Target, a bacterial thiamine-binding protein domain-containing protein (possibly one domain of it): MLVLFSTFPVDKGESLSSEVARVIQLIDDSGLNYQTTAMGTLIEGEWDQVMALVKQCHMALRQSSRRVYTRLTIDDREGAKDQLTGKVASIETRLGKGIRK

Starting antibody Fv, heavy and light variable domains: VH: EVQLVESGAEVKKPGASVKVSCKASGYGGLVPRIHWVRQAPGQRLEWMGWIILLFGTTKYSQKFQDRVTITRDTSASTAYMELSSLRSEDTAIYYCARLGYHSDYVSGRLTRMGFLYWGQGTLVTVSS VL: QSALTQPASVSGSPGQSITISCTGTSSDGERYGSISWFQQHPGKAPKLMLYDDSKRLSGVSSRFSGSKSGNTASLTISGLQAEDEADYYCSSLDSGQRAVFGGGTKLTVL

Backbone model:
Amino acid sequence: MLVLFSTFPVDKGESLSSEVARVIQLIDDSGLNYQTTAMGTLIEGEWDQVMALVKQCHMALRQSSRRVYTRLTIDDREGAKDQLTGKVASIETRLGKGIRK
Amino acid sequence: EVQLVESGAEVKKPGASVKVSCKASGYGGLVPRIHWVRQAPGQRLEWMGWIILLFGTTKYSQKFQDRVTITRDTSASTAYMELSSLRSEDTAIYYCARLGYHSDYVSGRLTRMGFLYWGQGTLVTVSS
Amino acid sequence: QSALTQPASVSGSPGQSITISCTGTSSDGERYGSISWFQQHPGKAPKLMLYDDSKRLSGVSSRFSGSKSGNTASLTISGLQAEDEADYYCSSLDSGQRAVFGGGTKLTVL
């Protein structure tokens, strides 16, 4: 399963970057495959693993913020594996070489 | 503040098992990954393994994989390390530890800092 | 598995500079990653001093500096003080967060 995930506190102006860093630390330390993008973090894993991590990240922000906004886009395809590498390679094949990450 | 608190010192006989606990606090209650490192008297630090508290997934050092079992209780934010078939050379201080992370605001990069957080250590003595 | 080799001991007088080396060897052809340095006083847990070869933690004195060239990392302590007397360990983590530690170096301040 591949998920595009973003979460952030809506009551933290200047502290936003530190809160984003805390979330990415949790994702990195989880051992799940992930890739940060301009629109959020792509996470690959099993349903229960990804949803547990999403909950952990959301609740970590809720401990320091009264309101947290979380978005999830889920691409759940039977038999799919290693989609993070595969999706990037597919885009590069269609557009030709030279996509910079 | 991130804190790791271990269980108290233990004395064991050869052939027994020991189970050391490590309670984590300070980072939303749940620390994602706990490492175990031991140090025998006058010897180097030895990495034993880690557990991801959220999932219960483990990785063990090849040296210890046949004798070590790392478990967790997520409701208590606690990891456990059990070492079986104890020998006198297993006399050591057993630490739990966690990585620190540095966020570079300018570049947006996240860097693993190594073991920033350590428990106080648990002395395990194995003697006849 | 990879090994990290350190000298068993080094010594210096107050105010001097000393350098502790950490040389990597690989039994499997694996490369060493970033090196961290730890200070350990007797009876205490190791304290992380430097990471990513040369970066100091907040609160660590600028007297501590690190570098790496090839397979050898170095910790340099300038303006040596009595409280610097401790054991010093280098360490490396692989991509799966498996750790390797050097044998440690006892620093004596004379």

The site was a mostly helical surface spanning target A21 to L32 and Q49 to A60. In the starting design, heavy I52, L54 and F55 of CDR-H2 covered its end around target S30 and L53. Heavy R33, Y101 and R112 engaged the acidic target pair D28 and D29, and heavy L110 lay against target I24 and Q25. Numbering is sequential along each chain, not by an antibody scheme. All structures and effects on binding were a prediction model's estimates, presumably sensible but never measured.

Round 1 paired heavy L30M in CDR-H1 with heavy F55V in CDR-H2. L30 had grazed target Q56, while F55 had packed against target S30, L32 and Q49. The variant was far inferior to the starting design by the score, and no reliable pose emerged. Valine probably could not span the patch the ring had covered, though L30M may have contributed.

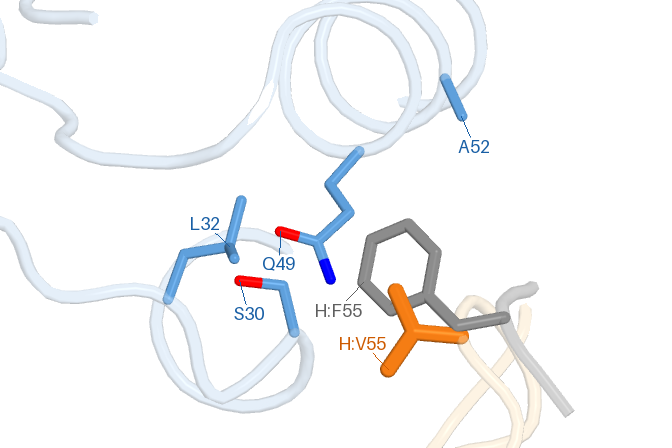
Heavy F55V near target S30, L32, Q49 and A52, with the old side chain gray, the new one orange and target residues blue. These views use one predicted model apiece and draw its polar contacts as dashes; only those that persist from model to model count as bonds in the text.

Round 2 tried heavy I52L and Y105F. I52 had rested on target S30, and Y105 in CDR-H3 had only brushed target S17. By the score this pair was inferior. The model could not place it with confidence, so the contacts did not show whether the shifted branch point or the missing hydroxyl mattered.

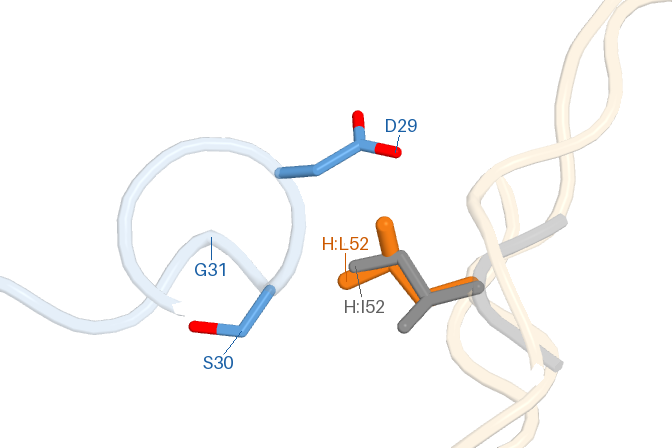
Heavy I52L laid onto the earlier pose, beside target D29, S30 and G31.

Round 3 combined heavy Y27H, P32A, R33T and L54Y. Y27 had lacked a steady contact, P32 had skimmed target D29, R33 had hydrogen-bonded to D29 through backbone atoms, and L54 had packed on target A52 and L53. The result was far inferior, with no dependable pose. Crowding by the tyrosine or loss of the arginine beside an acidic patch were possible causes.

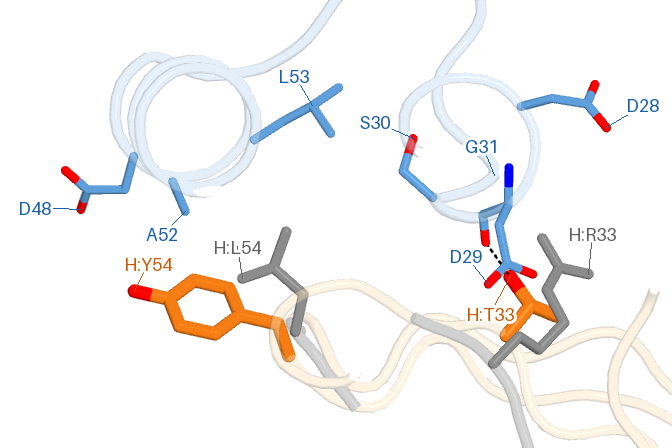
Heavy R33T and L54Y, with target D28, D29, S30, A52 and L53.

Round 4 made heavy L54A and F55V, at neighbors that together had covered target S30, L32, Q49, A52 and L53. This too was far inferior by the score, and its placement was uncertain. Shrinking both side chains probably removed much of the nonpolar surface that seated CDR-H2.

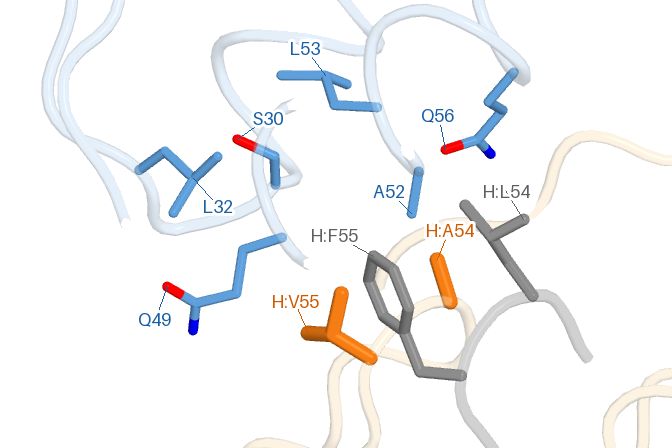
Heavy L54A and F55V facing target S30, L32, Q49, A52 and L53.

Round 5 introduced heavy Y27I, G29I, P32I and R112N. Y27 had had no regular partner, G29 and P32 had lightly touched target Q63 and D29 respectively, and R112 had formed a salt bridge with target D28. The score put the variant far below the current lead. No trustworthy pose remained. Asparagine could not supply the positive charge, and the branched side chains may have strained CDR-H1.

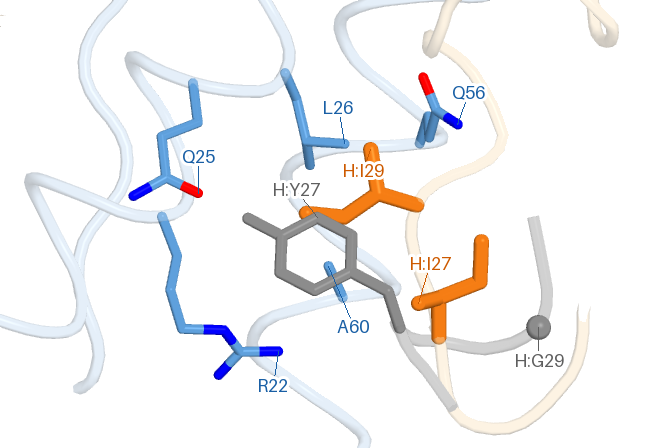
Heavy Y27I and G29I laid onto the earlier pose, near target R22, Q25, L26, Q56 and A60.

Round 6 tested heavy G29V and L54I, where G29 had grazed target Q63 and L54 had lain on target A52 and L53. The variant was about level by the score, and the lead stayed. V29 still grazed Q63, while I54 packed on target L53 and Q56. An aliphatic side chain of the same size apparently served as well.

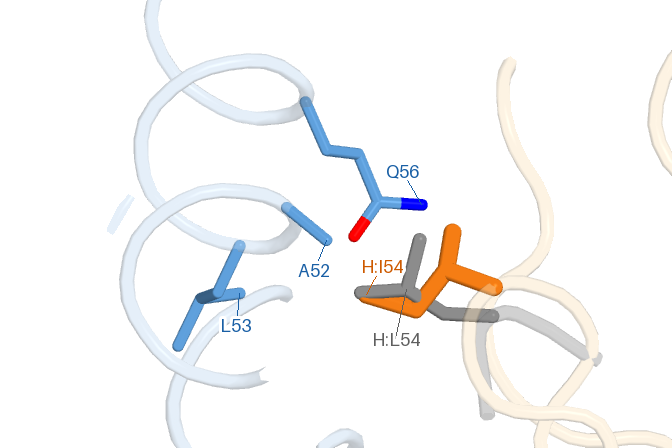
Heavy L54I beside target A52, L53 and Q56.

Round 7 brought heavy R33L and Y101R. R33 had hydrogen-bonded to target D29; Y101 had packed on target Q25 and D28 and hydrogen-bonded to both aspartates. The pair was inferior by the score. In a shifted pose, heavy R101 formed salt bridges with both aspartates and heavy R98 with D29, but heavy L33 scarcely reached D29 and heavy L54 left target L53. The added charge pairing apparently did not offset these losses.

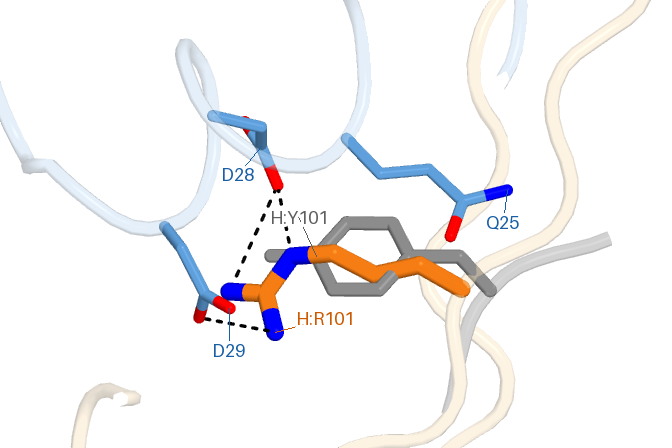
Heavy Y101R with target Q25, D28 and D29, the old binder laid onto the new pose.

Round 8 joined heavy P32I, F55Y, Y105F and R112A. P32 and Y105 had brushed target D29 and S17 respectively, F55 had covered target S30, L32 and Q49, and R112 had paired with target D28. A far inferior score followed, without a credible pose. Removing the salt bridge or pushing a hydroxyl into the F55 patch could each have been responsible.

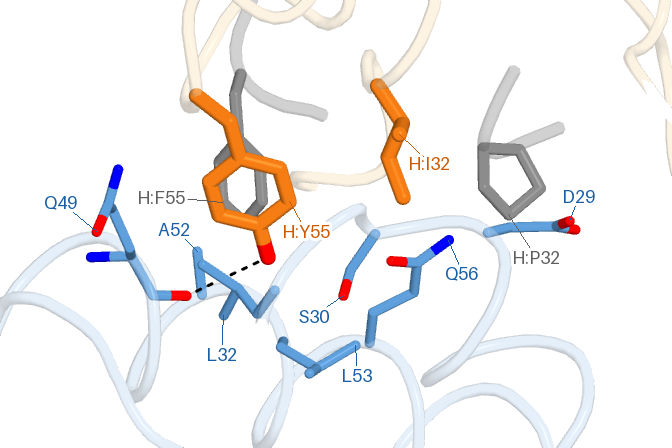
Heavy F55Y and P32I among target D29, S30, L32 and Q49.

Round 9 made heavy L53P in CDR-H2 and heavy Y105S. Heavy L53 had had no steady contact, and Y105 had just reached target S17. This variant was superior by the score and became the current lead, carrying both substitutions forward. Neither new residue held a contact, but heavy L54 added packing on target Q56. Proline may have stiffened the loop favorably, though its effect was not separated from the serine's.

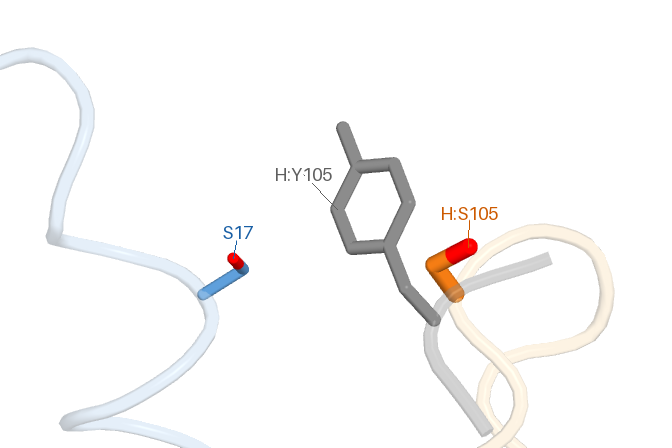
Heavy Y105S near target S17.

Round 10 tried heavy G28T and L54M. The backbone of G28 had hydrogen-bonded to target Q63, and L54 had packed on target A52, L53 and Q56. Against the current lead, the pair was far inferior. The pose moved and M54 kept the same partners, but T28 lost the hydrogen bond. Threonine may have disfavored a backbone shape open to glycine.

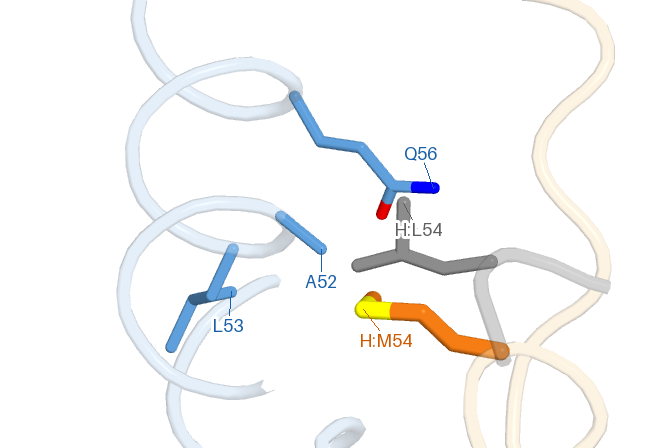
Heavy L54M against target A52, L53 and Q56.

Round 11 combined heavy G28T, G29K, P32I and F55L. G28 had bonded to target Q63, G29 had had no stable partner, P32 had skimmed target D29, and F55 had sat on target S30, L32 and Q49. The outcome was again far inferior by the score. Heavy T28 moved to target L26, heavy L55 met target G31 and Q49, and heavy L54 abandoned its helix for target S30. CDR-H2 seemed to have slipped from its seat.

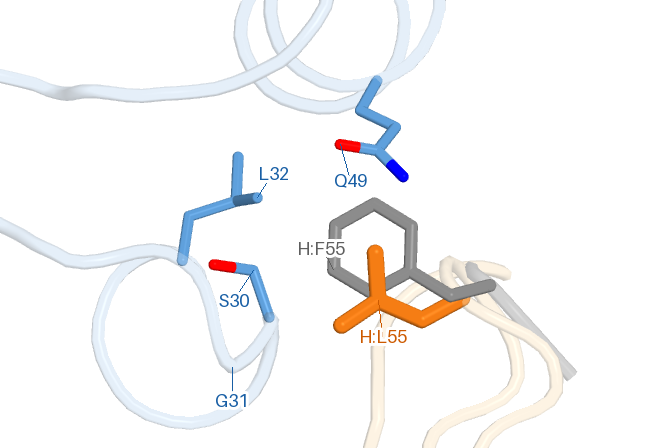
Heavy F55L with target S30, G31, L32 and Q49, the old binder laid onto the new pose.

Round 12 introduced heavy P32A, S107T and F115L, plus light L57P. Only P32 had touched the target, lightly at D29. The set was superior by the score, and all four substitutions entered the current lead. With the pose adjusted, heavy A32 packed on D29 and heavy T107 grazed target S17. Heavy Y27 now packed on target Q25 and L26 and hydrogen-bonded to the backbone of target R22. Replacing the proline may have let CDR-H1 settle against the helix, but no substitution was isolated.

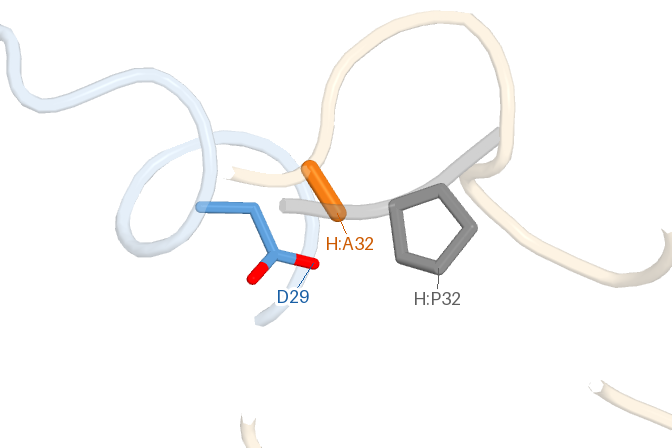
Heavy P32A beside target D29.

Round 13 paired heavy L99Y and L110F in CDR-H3. L99 had brushed target D28, and L110 had packed on target I24 and Q25. By the score, the variant was far inferior. F110 kept those partners and added target A21 and a backbone hydrogen bond to target L95, while Y99 held no contact. Heavy Y27 lost target L26 and A60, and heavy L30 lost target Q56, suggesting that the added bulk had tilted CDR-H1 away.

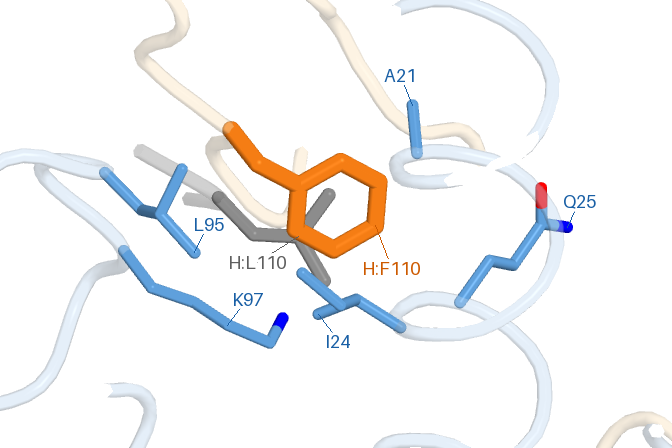
Heavy L110F with target A21, I24, Q25 and L95, the old binder laid onto the new pose.

Round 14 made heavy F55S and Y101N. F55 had covered target S30, L32 and Q49, while Y101 had lain along target Q25, D28 and D29, hydrogen-bonding to the aspartates. The design scored as far inferior and had no convincing pose. Small polar side chains probably could not replace the surface of these rings.

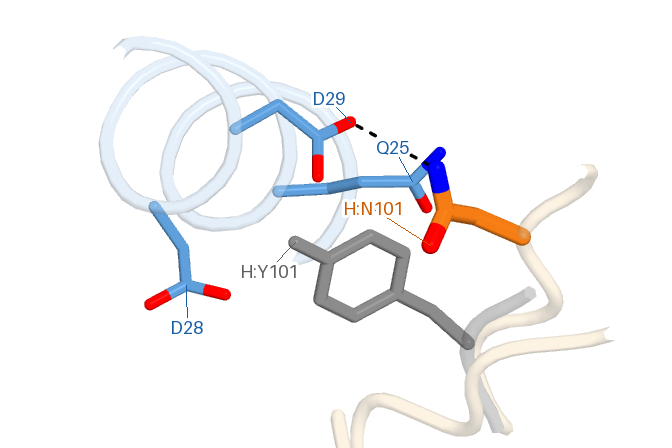
Heavy Y101N near target Q25, D28 and D29.

Round 15 tested heavy A32S and Y101F. A32 had packed on target D29, and Y101 had both packed on and hydrogen-bonded to target D28 and D29. The pair was inferior to the current lead. Heavy S32 and R33 gained hydrogen bonds to D29, but F101 retained only target Q25, and the shifted pose drew heavy I52 and L54 off target S30 and L53. The tyrosine hydroxyl had likely anchored the ring at the acidic pair.

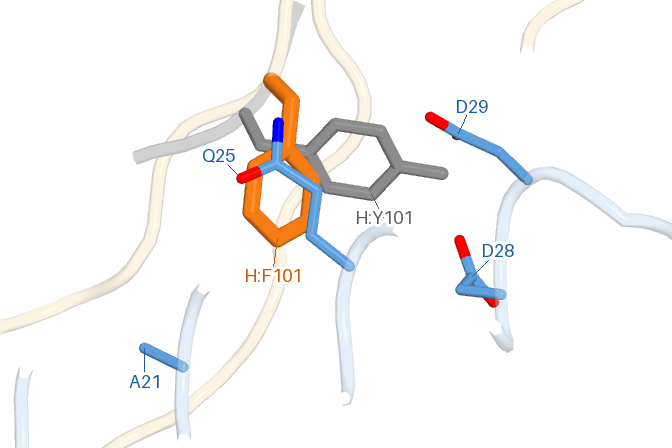
Heavy Y101F with target A21, Q25, D28 and D29.

Round 16 tried heavy F55L and L110I. F55 had rested on target S30, L32 and Q49, and L110 on target I24 and Q25. Conservative in chemistry, the pair was far inferior by the score. Heavy L55 kept only Q49, heavy I110 traded Q25 for target A21, and several CDR-H1 contacts fell away as the pose changed. Shape, beyond hydrophobicity, appeared to matter at one or both positions.

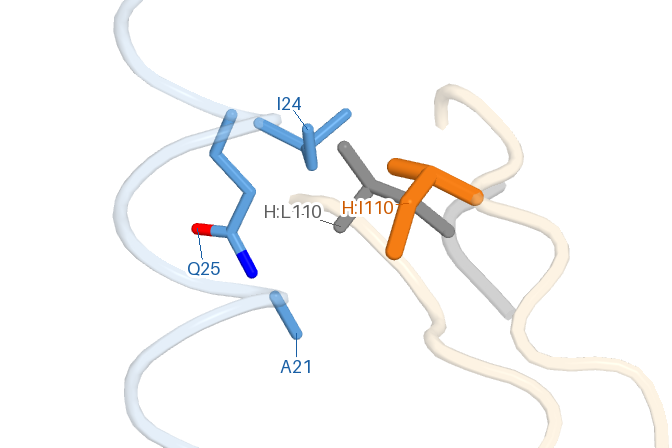
Heavy L110I against target A21, I24 and Q25.

Round 17 brought heavy G29A and L30R. G29 had had no steady contact, and L30 had packed on target Q56. The score rated this variant superior, and it became the current lead with both substitutions. A29 made no lasting contact and R30 merely grazed Q56, but the pose shifted and heavy R98 formed a salt bridge with target D29. The benefit was probably indirect, through that repositioning.

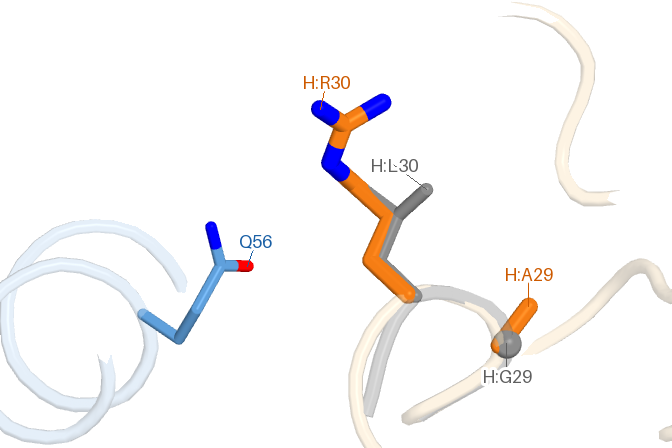
Heavy L30R and G29A near target Q56, the old binder laid onto the new pose.

Round 18 combined heavy R30L, Y101F and D104R with light P57E. R30 had grazed target Q56 and Y101 had hydrogen-bonded to target D28 and D29; the other two had had no regular contacts. The variant was far inferior by the score. Heavy L30 packed on Q56 again, but F101 held only target Q25, and the heavy R98 salt bridge disappeared in the altered pose. Weaker engagement of the aspartates was a likely cause, consistent with round 15.

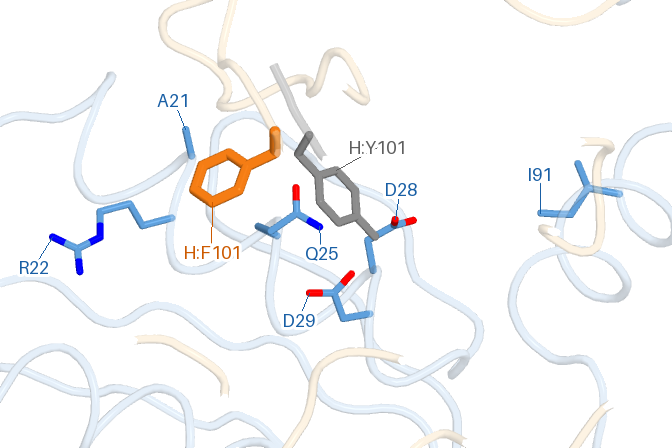
Heavy Y101F beside target Q25, D28 and D29.

The best design overall came from round 17. It carried heavy G29A, L30R, P32A, L53P, Y105S, S107T and F115L with light L57P, was far superior to the start by the score, and had a confidently predicted interface.

Its sequence: VH: EVQLVESGAEVKKPGASVKVSCKASGYGARVARIHWVRQAPGQRLEWMGWIIPLFGTTKYSQKFQDRVTITRDTSASTAYMELSSLRSEDTAIYYCARLGYHSDSVTGRLTRMGLLYWGQGTLVTVSS VL: QSALTQPASVSGSPGQSITISCTGTSSDGERYGSISWFQQHPGKAPKLMLYDDSKRPSGVSSRFSGSKSGNTASLTISGLQAEDEADYYCSSLDSGQRAVFGGGTKLTVL

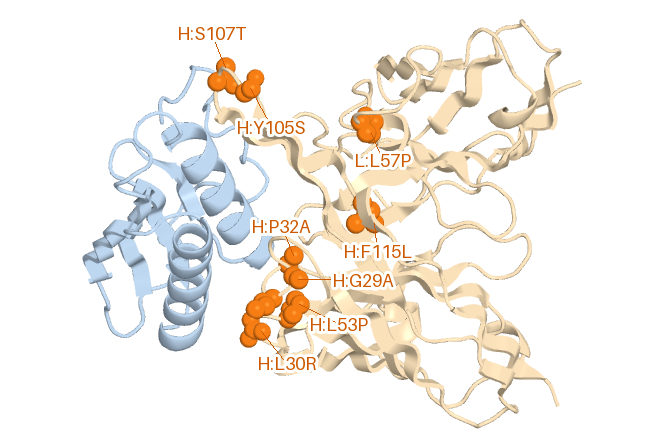
The final complex, with the target pale blue, the binder pale orange and side chains that differ from the start as orange spheres.

The predictions favored a heavy-chain interface centered on target D28 and D29, with heavy R112 and R98 supplying positive charge and heavy Y101 supplying both a ring and a hydrogen-bonding hydroxyl. On one side, they favored phenylalanine at heavy 55 over target S30, L32 and Q49, isoleucine at heavy 52, and leucine or isoleucine at heavy 54 against the helix bearing target L53 and Q56. On the other, they favored leucine at heavy 110 on target I24 and Q25. CDR-H1 completed the surface, with heavy Y27 along target R22, Q25 and L26, heavy V31 between the helices, and a small heavy A32 against D29.

Variants that replaced heavy F55, Y101, L110 or R112, or put threonine in place of heavy G28, were all disfavored, although substitutions always came in groups and individual blame remained an inference. The predicted gains came from positions at the edge of the interface or outside it, with those central side chains left in place.